The binder covers a patch of Nocardia cytidine deaminase where an acidic helical stretch near the N-terminus lies beside strands and a short loop from the far end of the chain. Carboxylates and hydrophobic side chains sit close together on this surface.

Target sequence: MSWRNTTPQPIQDDMDDLLDHALNLAEERLAQRGEFYPFGMAIGASGERKLIGAGTGDAQQAKAMNFEALRSMRTDIRAAAVVVDMVLPETGSNGIEVHIEHSSGLAIGVLEPYTISRGEVHPEPLEGFTAQRLIW

The binder is a nanobody of 117 residues, numbered sequentially rather than by an antibody scheme.

Starting sequence: QLQLVESGGGLVQAGGSLRLSCTASGSVFEMGWFRQGPGKEREFVASIRWYSGSTYYVDSVKGRFTISRDNAKNTLYLQMNSLKSEDTAVYYCAAADLLLGAELGHWGKGTRVTVSS

The predicted pose of the binder on its target:
């Protein structure tokens, strides 16, 4: 059952806008460097998109620090995402994982499998799944 | 439920052009075109991410086909130039809404494109 069937349109728009731009930035970084460091992204209470570059250290530490930064901002934002590069354990393929939450209580995960050839990112169809709430 | 209505198919001579349209009845994340030629499996042609406008194409149509959208009309377009006989197919509009599980999405009924020599 699609989360869209039970979600008001403005919340769907926020989730789609945030996901789209999060994936676009990750793909741009992959095309430039073949990898990207975990990052966060948010939509402010007034609708402005914000990029969060929290964290130092290895990728796991950076992921955790981006969640902490977003939690600290939760009264000033209405939607938030954390984006990581990963290797899919079942196939060994690469993927972009996006964890997305809305202040309304919605939390979903999205996986974009991808390959890179000739400096181009080739995304595969997205997979969506229910996620745990980690920010709100 | 999201509805997708295609139009613009027809018969055209090789080297000619057609423009396909697809109107969506509601919000979308990504829309695209797939096609199924005679005796072939359905194949990806092109897609566009609705908010960023990022586009993706199968290699065989790069430089000849242009995907675009009009946010105000909630409409997807495919401009097909320099058409070849191998472009003959039923073209399907599709939209992804991130349903649980891979390969789930919304599909139109298709519009036929026939390219004659």
């Amino acid at each position: 059952m699609s989360w869209r069937n039970t979600t008001p349109q403005p919340i769907q728009d926020d989730m789609d806008d945030l996901l789209d731009h999060a994936l676009n930035l990750a793909e741009e970084r992959l095309a430039q460097r073949g990898e990207f460091y975990p990052f966060g992204m948010a939509i402010g209470a007034s609708g402005e998109r914000k990029l969060i570059g929290a964290g130092t250290g290895d990728a796991q530490q950076a992921k955790a620090m981006n969640f902490e930064a977003l939690r600290s901002m939760r009264t000033d934002i209405r939607a938030a995402a954390v984006v990581v590069d990963m290797v899919l354990p079942e196939t060994g393929s690469n993927g972009i994982e996006v964890h997305i939450e809305h202040s309304s209580g919605l939390a979903i995960g999205v996986l974009e499998p991808y390959t890179i050839s000739r400096g181009e990112v080739h995304p595969e169809p997205l997979e969506g799944f229910t996620a745990q709430r980690l920010i709100w | 439920q999201l509805q997708l209505v295609e139009s613009g198919g027809g018969l055209v001579q090789a080297g000619g052009s057609l423009r396909l349209s697809c109107t969506a009845s509601g919000s979308v994340f990504e829309m695209g075109w797939f096609r199924q030629g005679p005796g072939k499996e359905r194949e990806f042609v092109a897609s566009i991410r609705w908010y960023s406008g990022s586009t993706y194409y199968v290699d065989s149509v790069k430089g000849r086909f242009t995907i675009s959208r009009d946010n105000a009309k909630n409409t997807l377009y495919l401009q097909m130039n320099s058409l070849k006989s191998e472009d003959t197919a039923v073209y399907y509009c599709a939209a992804a809404d991130l349903l649980l599980g891979a390969e789930l999405g919304h599909w139109g009924k298709g519009t036929r494109v026939t390219v004659s020599s």

All structures and binding effects described here are computed, not measured in the laboratory. Each variant is made from, and compared with, the best design so far, called the parent.

## Variant 1: R49N+L98Y

If R49N+L98Y is tested, it is expected to come out far behind the parent. Binder Arg49 forms salt bridges with target Glu27 and Glu112 and rests against Asp20, while binder Leu98 lies on target Leu126. The variant has no reliable modelled pose. Short, neutral asparagine cannot replace the salt bridges, though the bulkier tyrosine may also contribute.

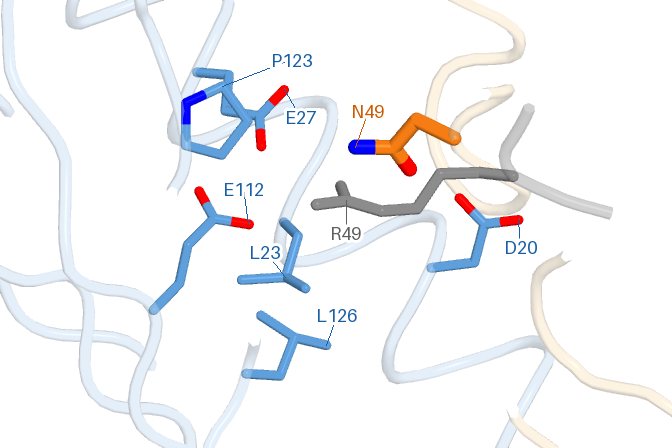
R49N laid onto the parent's pose, with the old side chain gray, the new one orange, and target residues including Glu27 and Glu112 blue. Each close-up shows one of several predicted models, with close polar atoms joined by dashes; the discussion ignores those that don't recur across predictions.

## Variant 2: S27L+D97L

Given S27L+D97L, the binder is predicted to bind the target worse. In the parent, Ser27 hydrogen bonds to target Gln9, and binder Asp97 lies against target Arg4 with a backbone hydrogen bond. The variant cannot be placed with confidence. Leucine probably suits these polar partners poorly, but the two changes cannot be separated.

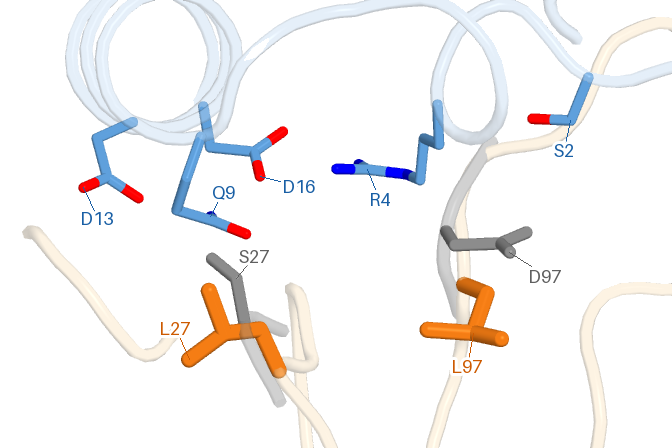
S27L+D97L near target Arg4 and Gln9.

## Variant 3: R49Y

Calculations indicate that R49Y strongly disfavors complex formation. No dependable pose emerges, and here the replacement of binder Arg49 is the only change. Tyrosine is large and can hydrogen bond, but it lacks the positive charge that target Glu27 and Glu112 appear to need.

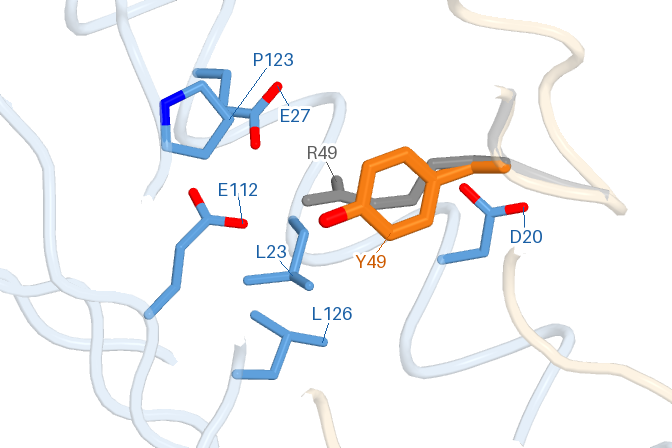
R49Y laid onto the parent's pose, near target Asp20, Glu27 and Glu112.

## Variant 4: R49F+D97W+L98W

Predicted affinity after R49F+D97W+L98W is greatly reduced. Aromatic rings replace the salt-bridging arginine and the binder residues that meet target Arg4 and Leu126, leaving the binding mode uncertain. Losing the arginine could be enough, so little can be inferred about either tryptophan.

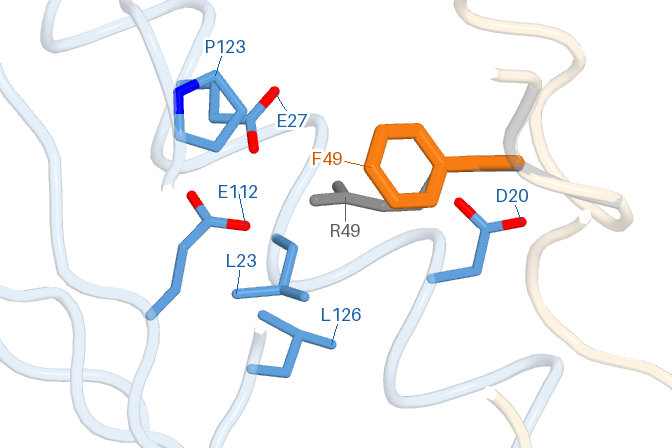
R49F laid onto the parent's pose, near target Leu23, Glu27 and Glu112.

## Variant 5: Y51L

Under Y51L, the interface is expected to become much weaker. Binder Tyr51 lies across target Asp16, Asp17 and Asp20, with a hydrogen bond to Asp13 and a backbone hydrogen bond to Asp20. The leucine variant finds no convincing pose. A shorter, wholly nonpolar side chain is probably a poor cover for this row of carboxylates.

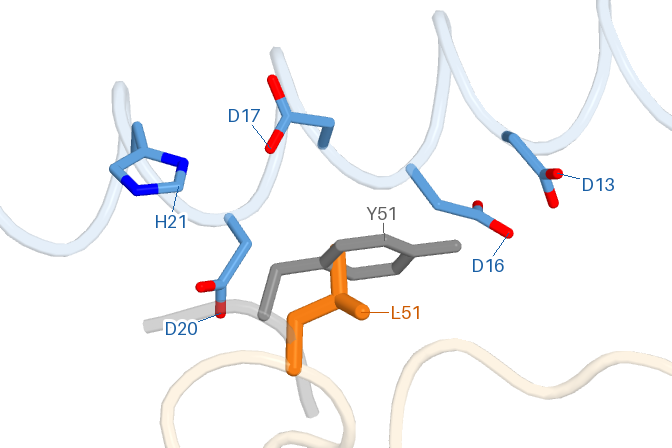
Y51L beside target Asp13, Asp16, Asp17 and Asp20.

## Variant 6: Y51R

For Y51R, the predicted outcome is a loss of affinity. Binder Arg51 still meets target Asp16 and Asp17 but gives up the tyrosine's bonds to Asp13 and Asp20. Binder Arg49 and Ser52 also lose contacts with target Asp20, and new ones to target Leu23 and Asn24 apparently do not compensate. A complementary charge may explain why arginine costs less than leucine.

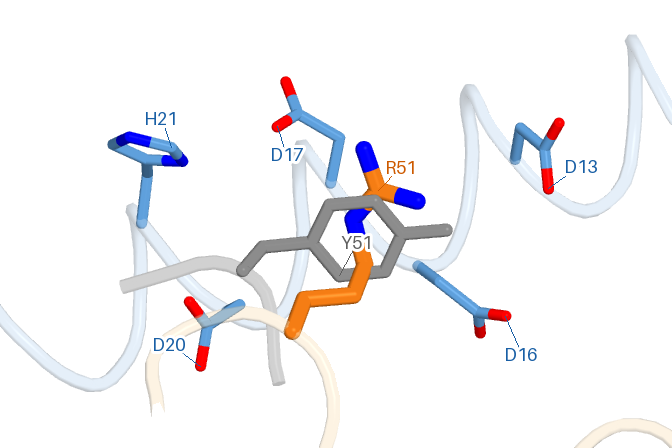
Y51R beside target Asp16, Asp17 and Asp20.

## Variant 7: R49N+Y56W+D97L

In a test, R49N+Y56W+D97L is predicted to fall far behind the parent. Binder Tyr56 hydrogen bonds to target Glu27 and leans on Pro123, so this variant alters two partners of that glutamate, along with the aspartate facing target Arg4. Its pose is unresolved. The result fits the other Arg49 replacements without isolating a cause.

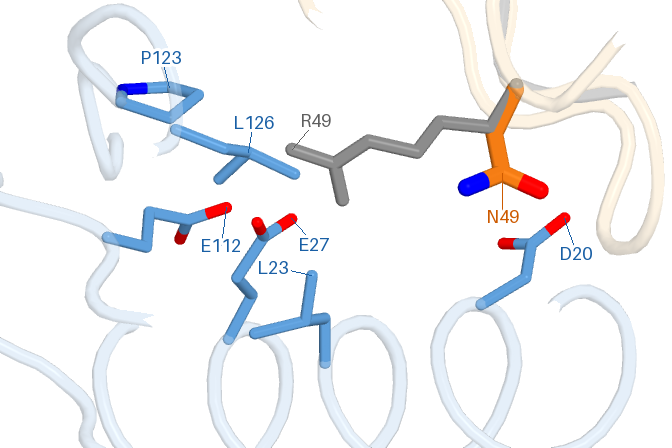
R49N laid onto the parent's pose, near target Glu27, Glu112 and Pro123.

## Variant 8: A102S

With A102S, the binder is predicted to bind the target better. Binder Ala102 only grazes target Glu127, and the serine just brushes target Pro125 and Leu126. A small hydroxyl may suit the edge of this loop, but such light contacts do not explain the gain. This variant becomes the parent.

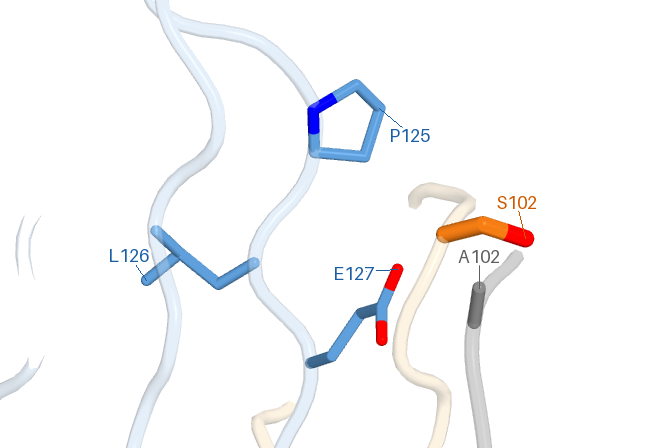
A102S beside target Pro125, Leu126 and Glu127.

## Variant 9: S52T

According to the calculations, S52T favors complex formation. Binder Thr52 keeps the serine's backbone and side-chain hydrogen bonds to target Asp20 and its contact with His21 and Asn24, and now also presses against Asp20. The extra methyl group probably improves the fit while preserving the hydroxyl. The gain comes despite loss of the hydrogen bond from binder Tyr51 to target Asp13, and of a salt bridge that the parent's Asp97 makes with target Arg4. S52T is carried forward.

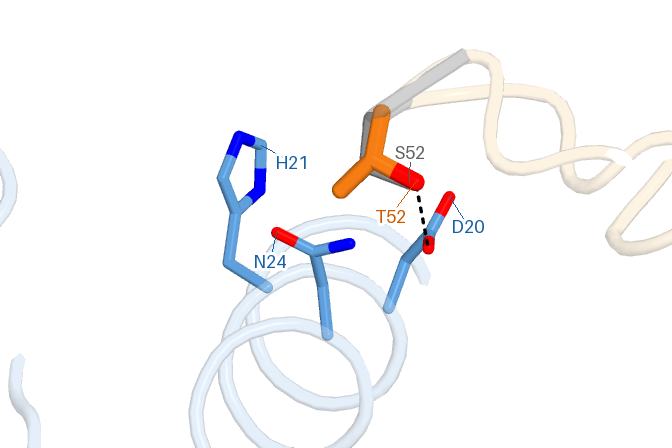
S52T beside target Asp20, His21 and Asn24.

## Variant 10: L99G+G101R

After L99G+G101R, computed affinity is improved. Binder Leu99 rests on target Trp3, whereas the glycine only skims target Ser2 and Gly128. Binder Gly101 has no lasting contact, and the arginine just reaches target Glu127 and Gly128. Positive charge near an acidic surface may help, as may moving the flexible glycine within the loop, but neither is isolated. Both changes join the parent.

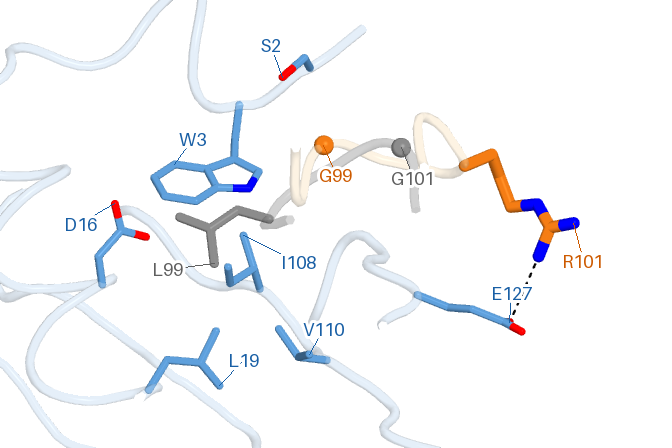
L99G+G101R with target residues including Ser2, Trp3 and Glu127.

## Variant 11: R49H+Y51L+T52N

Under R49H+Y51L+T52N, the modelled interface becomes much weaker. All three original binder residues meet target Asp20, and no trustworthy pose remains without them. Histidine is shorter than arginine and mostly neutral, and Y51L is already costly alone in an earlier parent, so the effect of T52N is unknown.

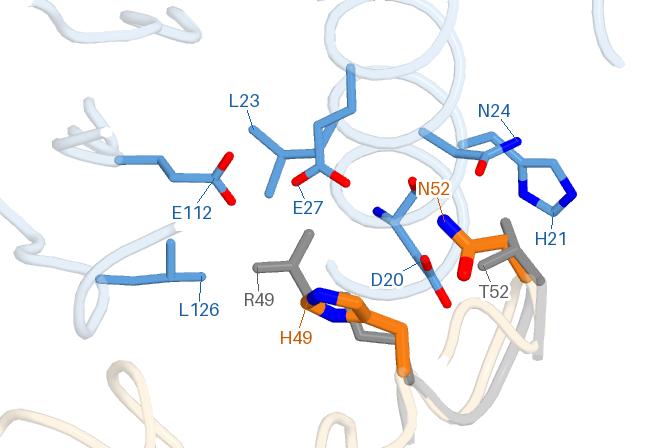
R49H and T52N laid onto the parent's pose, near target Asp20, Asn24 and Glu27.

## Variant 12: F29H

The prediction for F29H is a large loss of affinity. Binder Phe29 sits against target Asp16, Leu19, Asp20 and Leu126, spanning helix and loop. Histidine keeps the helix contacts and adds a hydrogen bond to target Asp20, but loses Leu126, while binder Thr52 loses a hydrogen bond to that same aspartate. Hydrophobic contact with the leucines seems to matter more here than an added polar bond.

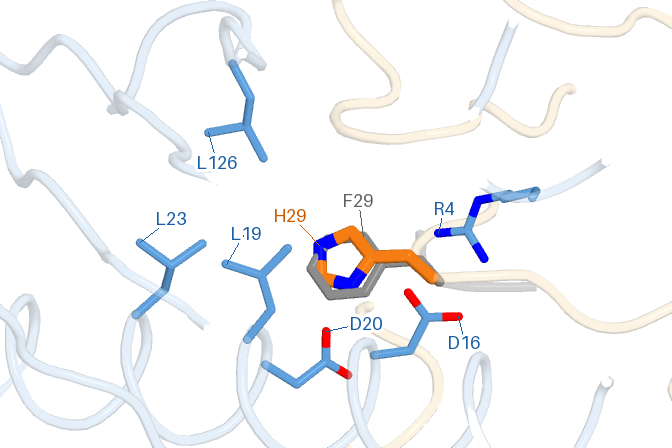
F29H among target Asp16, Leu19, Asp20 and Leu126.

## Variant 13: E30A

If tested, E30A is expected to trail the parent by a wide margin. Neither glutamate nor alanine at this binder position contacts the target consistently. Elsewhere, binder Arg49 gains contact with target Leu23, and binder Tyr56 stops resting against target Glu27. These small shifts do not explain so large a loss.

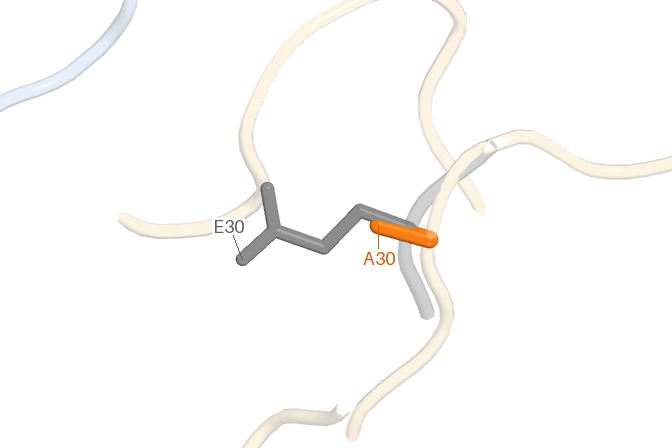
E30A, with no target residue close enough to be drawn.

## Variant 14: Y51R

If the current parent is given Y51R, it is predicted to bind about as well as before. Binder Arg51 forms a salt bridge with target Asp20 but leaves Asp16 and Asp17, and the pose shifts. Binder Glu30 and Phe44 reach target Leu126 and Pro125, respectively, while binder Arg49 loses its bridge to target Glu27 and binder Thr52 its backbone bond to target Asp20. Gains and losses seem to cancel, unlike in variant 6, suggesting that the cost of this change depends on the surrounding sequence. The parent keeps Tyr51.

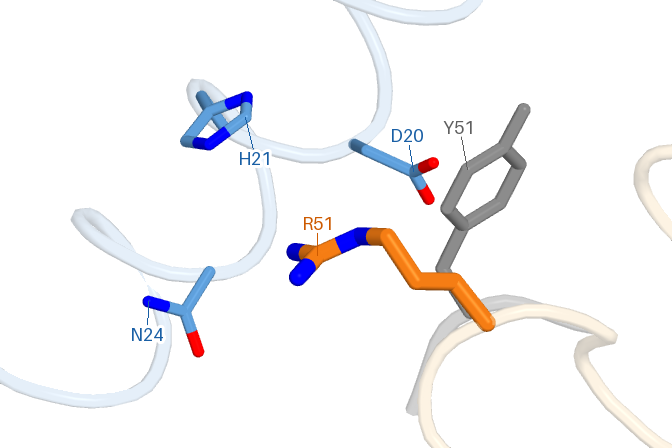
Y51R near target Asp20, His21 and Asn24, with the parent laid onto the new pose.

## Variant 15: R49Y

Calculations on the current parent indicate that R49Y strongly disfavors the complex. As in variant 3, the charged partner of target Glu27 and Glu112 is gone and the binder cannot be reliably placed. The changes adopted since then evidently do not make Arg49 dispensable.

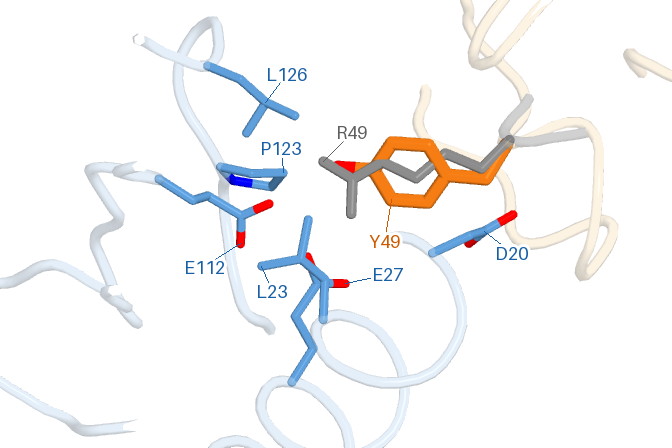
R49Y laid onto the parent's pose, near target Glu27 and Glu112.

## Variant 16: G99T

Predicted affinity after G99T is reduced. Binder Thr99 settles against target Ser2, which the glycine hardly reaches, so closer contact brings no benefit. Glycine may allow a loop shape that branched threonine resists, although the contacts do not show this.

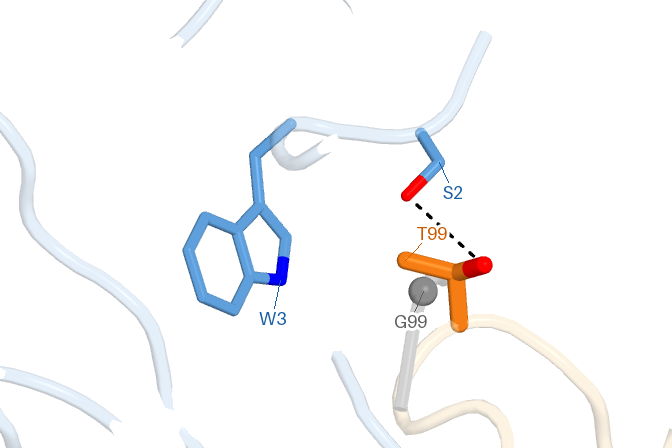
G99T beside target Ser2 and Trp3.

## Variant 17: E30A+L104V+G105S

Under E30A+L104V+G105S, the interface is predicted to become stronger. None of these binder positions holds a stable target contact before or after, so the effect is probably indirect. Binder Arg49 gains a salt bridge to target Asp20 and contact with Leu23, and binder Arg101 hydrogen bonds to the backbone of target Pro123. In exchange, binder Ser54 loses its bond to target Asn24, and binder Tyr56 lets go of target Glu27.

E30A alone is strongly unfavorable in the same parent, so one or both of its companions apparently turn the result around. All three changes are kept.

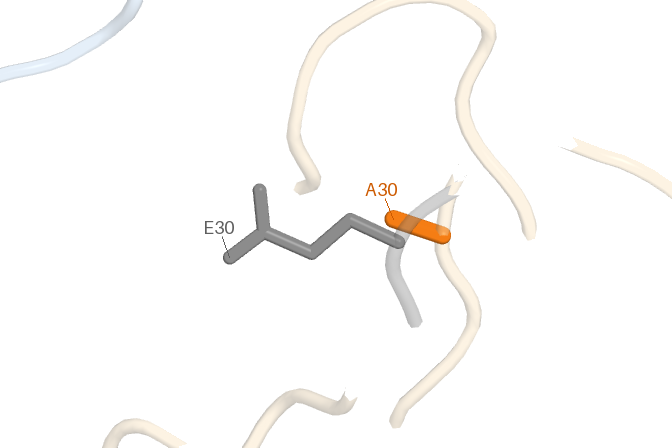
E30A, with no target residue near enough to appear.

## The resulting design

Variant 17 is the best overall and is predicted to bind far better than the starting nanobody, with a confidently modelled interface. It carries E30A+S52T+L99G+G101R+A102S+L104V+G105S.

Final sequence: QLQLVESGGGLVQAGGSLRLSCTASGSVFAMGWFRQGPGKEREFVASIRWYTGSTYYVDSVKGRFTISRDNAKNTLYLQMNSLKSEDTAVYYCAAADLGLRSEVSHWGKGTRVTVSS

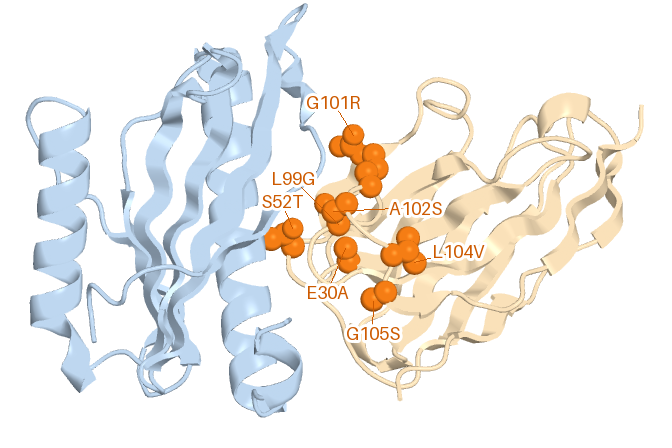
The whole final complex, with the target pale blue, the binder pale orange, and side chains that differ from the start as orange spheres.

## What the target wants

The predictions favor a binder that surrounds target Asp20. At binder position 49 they favor arginine, whose reach and charge serve target Asp20, Glu27 and Glu112. They favor phenylalanine at 29 against target Leu19 and Leu126, tyrosine at 51 along the helix aspartates, and threonine at 52 for hydrogen bonding with close packing. Arginine at 51 at best draws level, in a shifted pose.

Around this core, binder Asp97 pairs with target Arg4, binder Leu98 covers target Val110 and Leu126, and binder Tyr56 meets target Pro123, though none is varied alone. Binder Arg101 and Ser102 hydrogen bond to the target backbone at Pro123 and Leu126, and glycine is preferred to threonine at binder position 99.

The predictions argue against neutral or aromatic replacements for binder Arg49, leucine at 51, histidine at 29, and E30A on its own.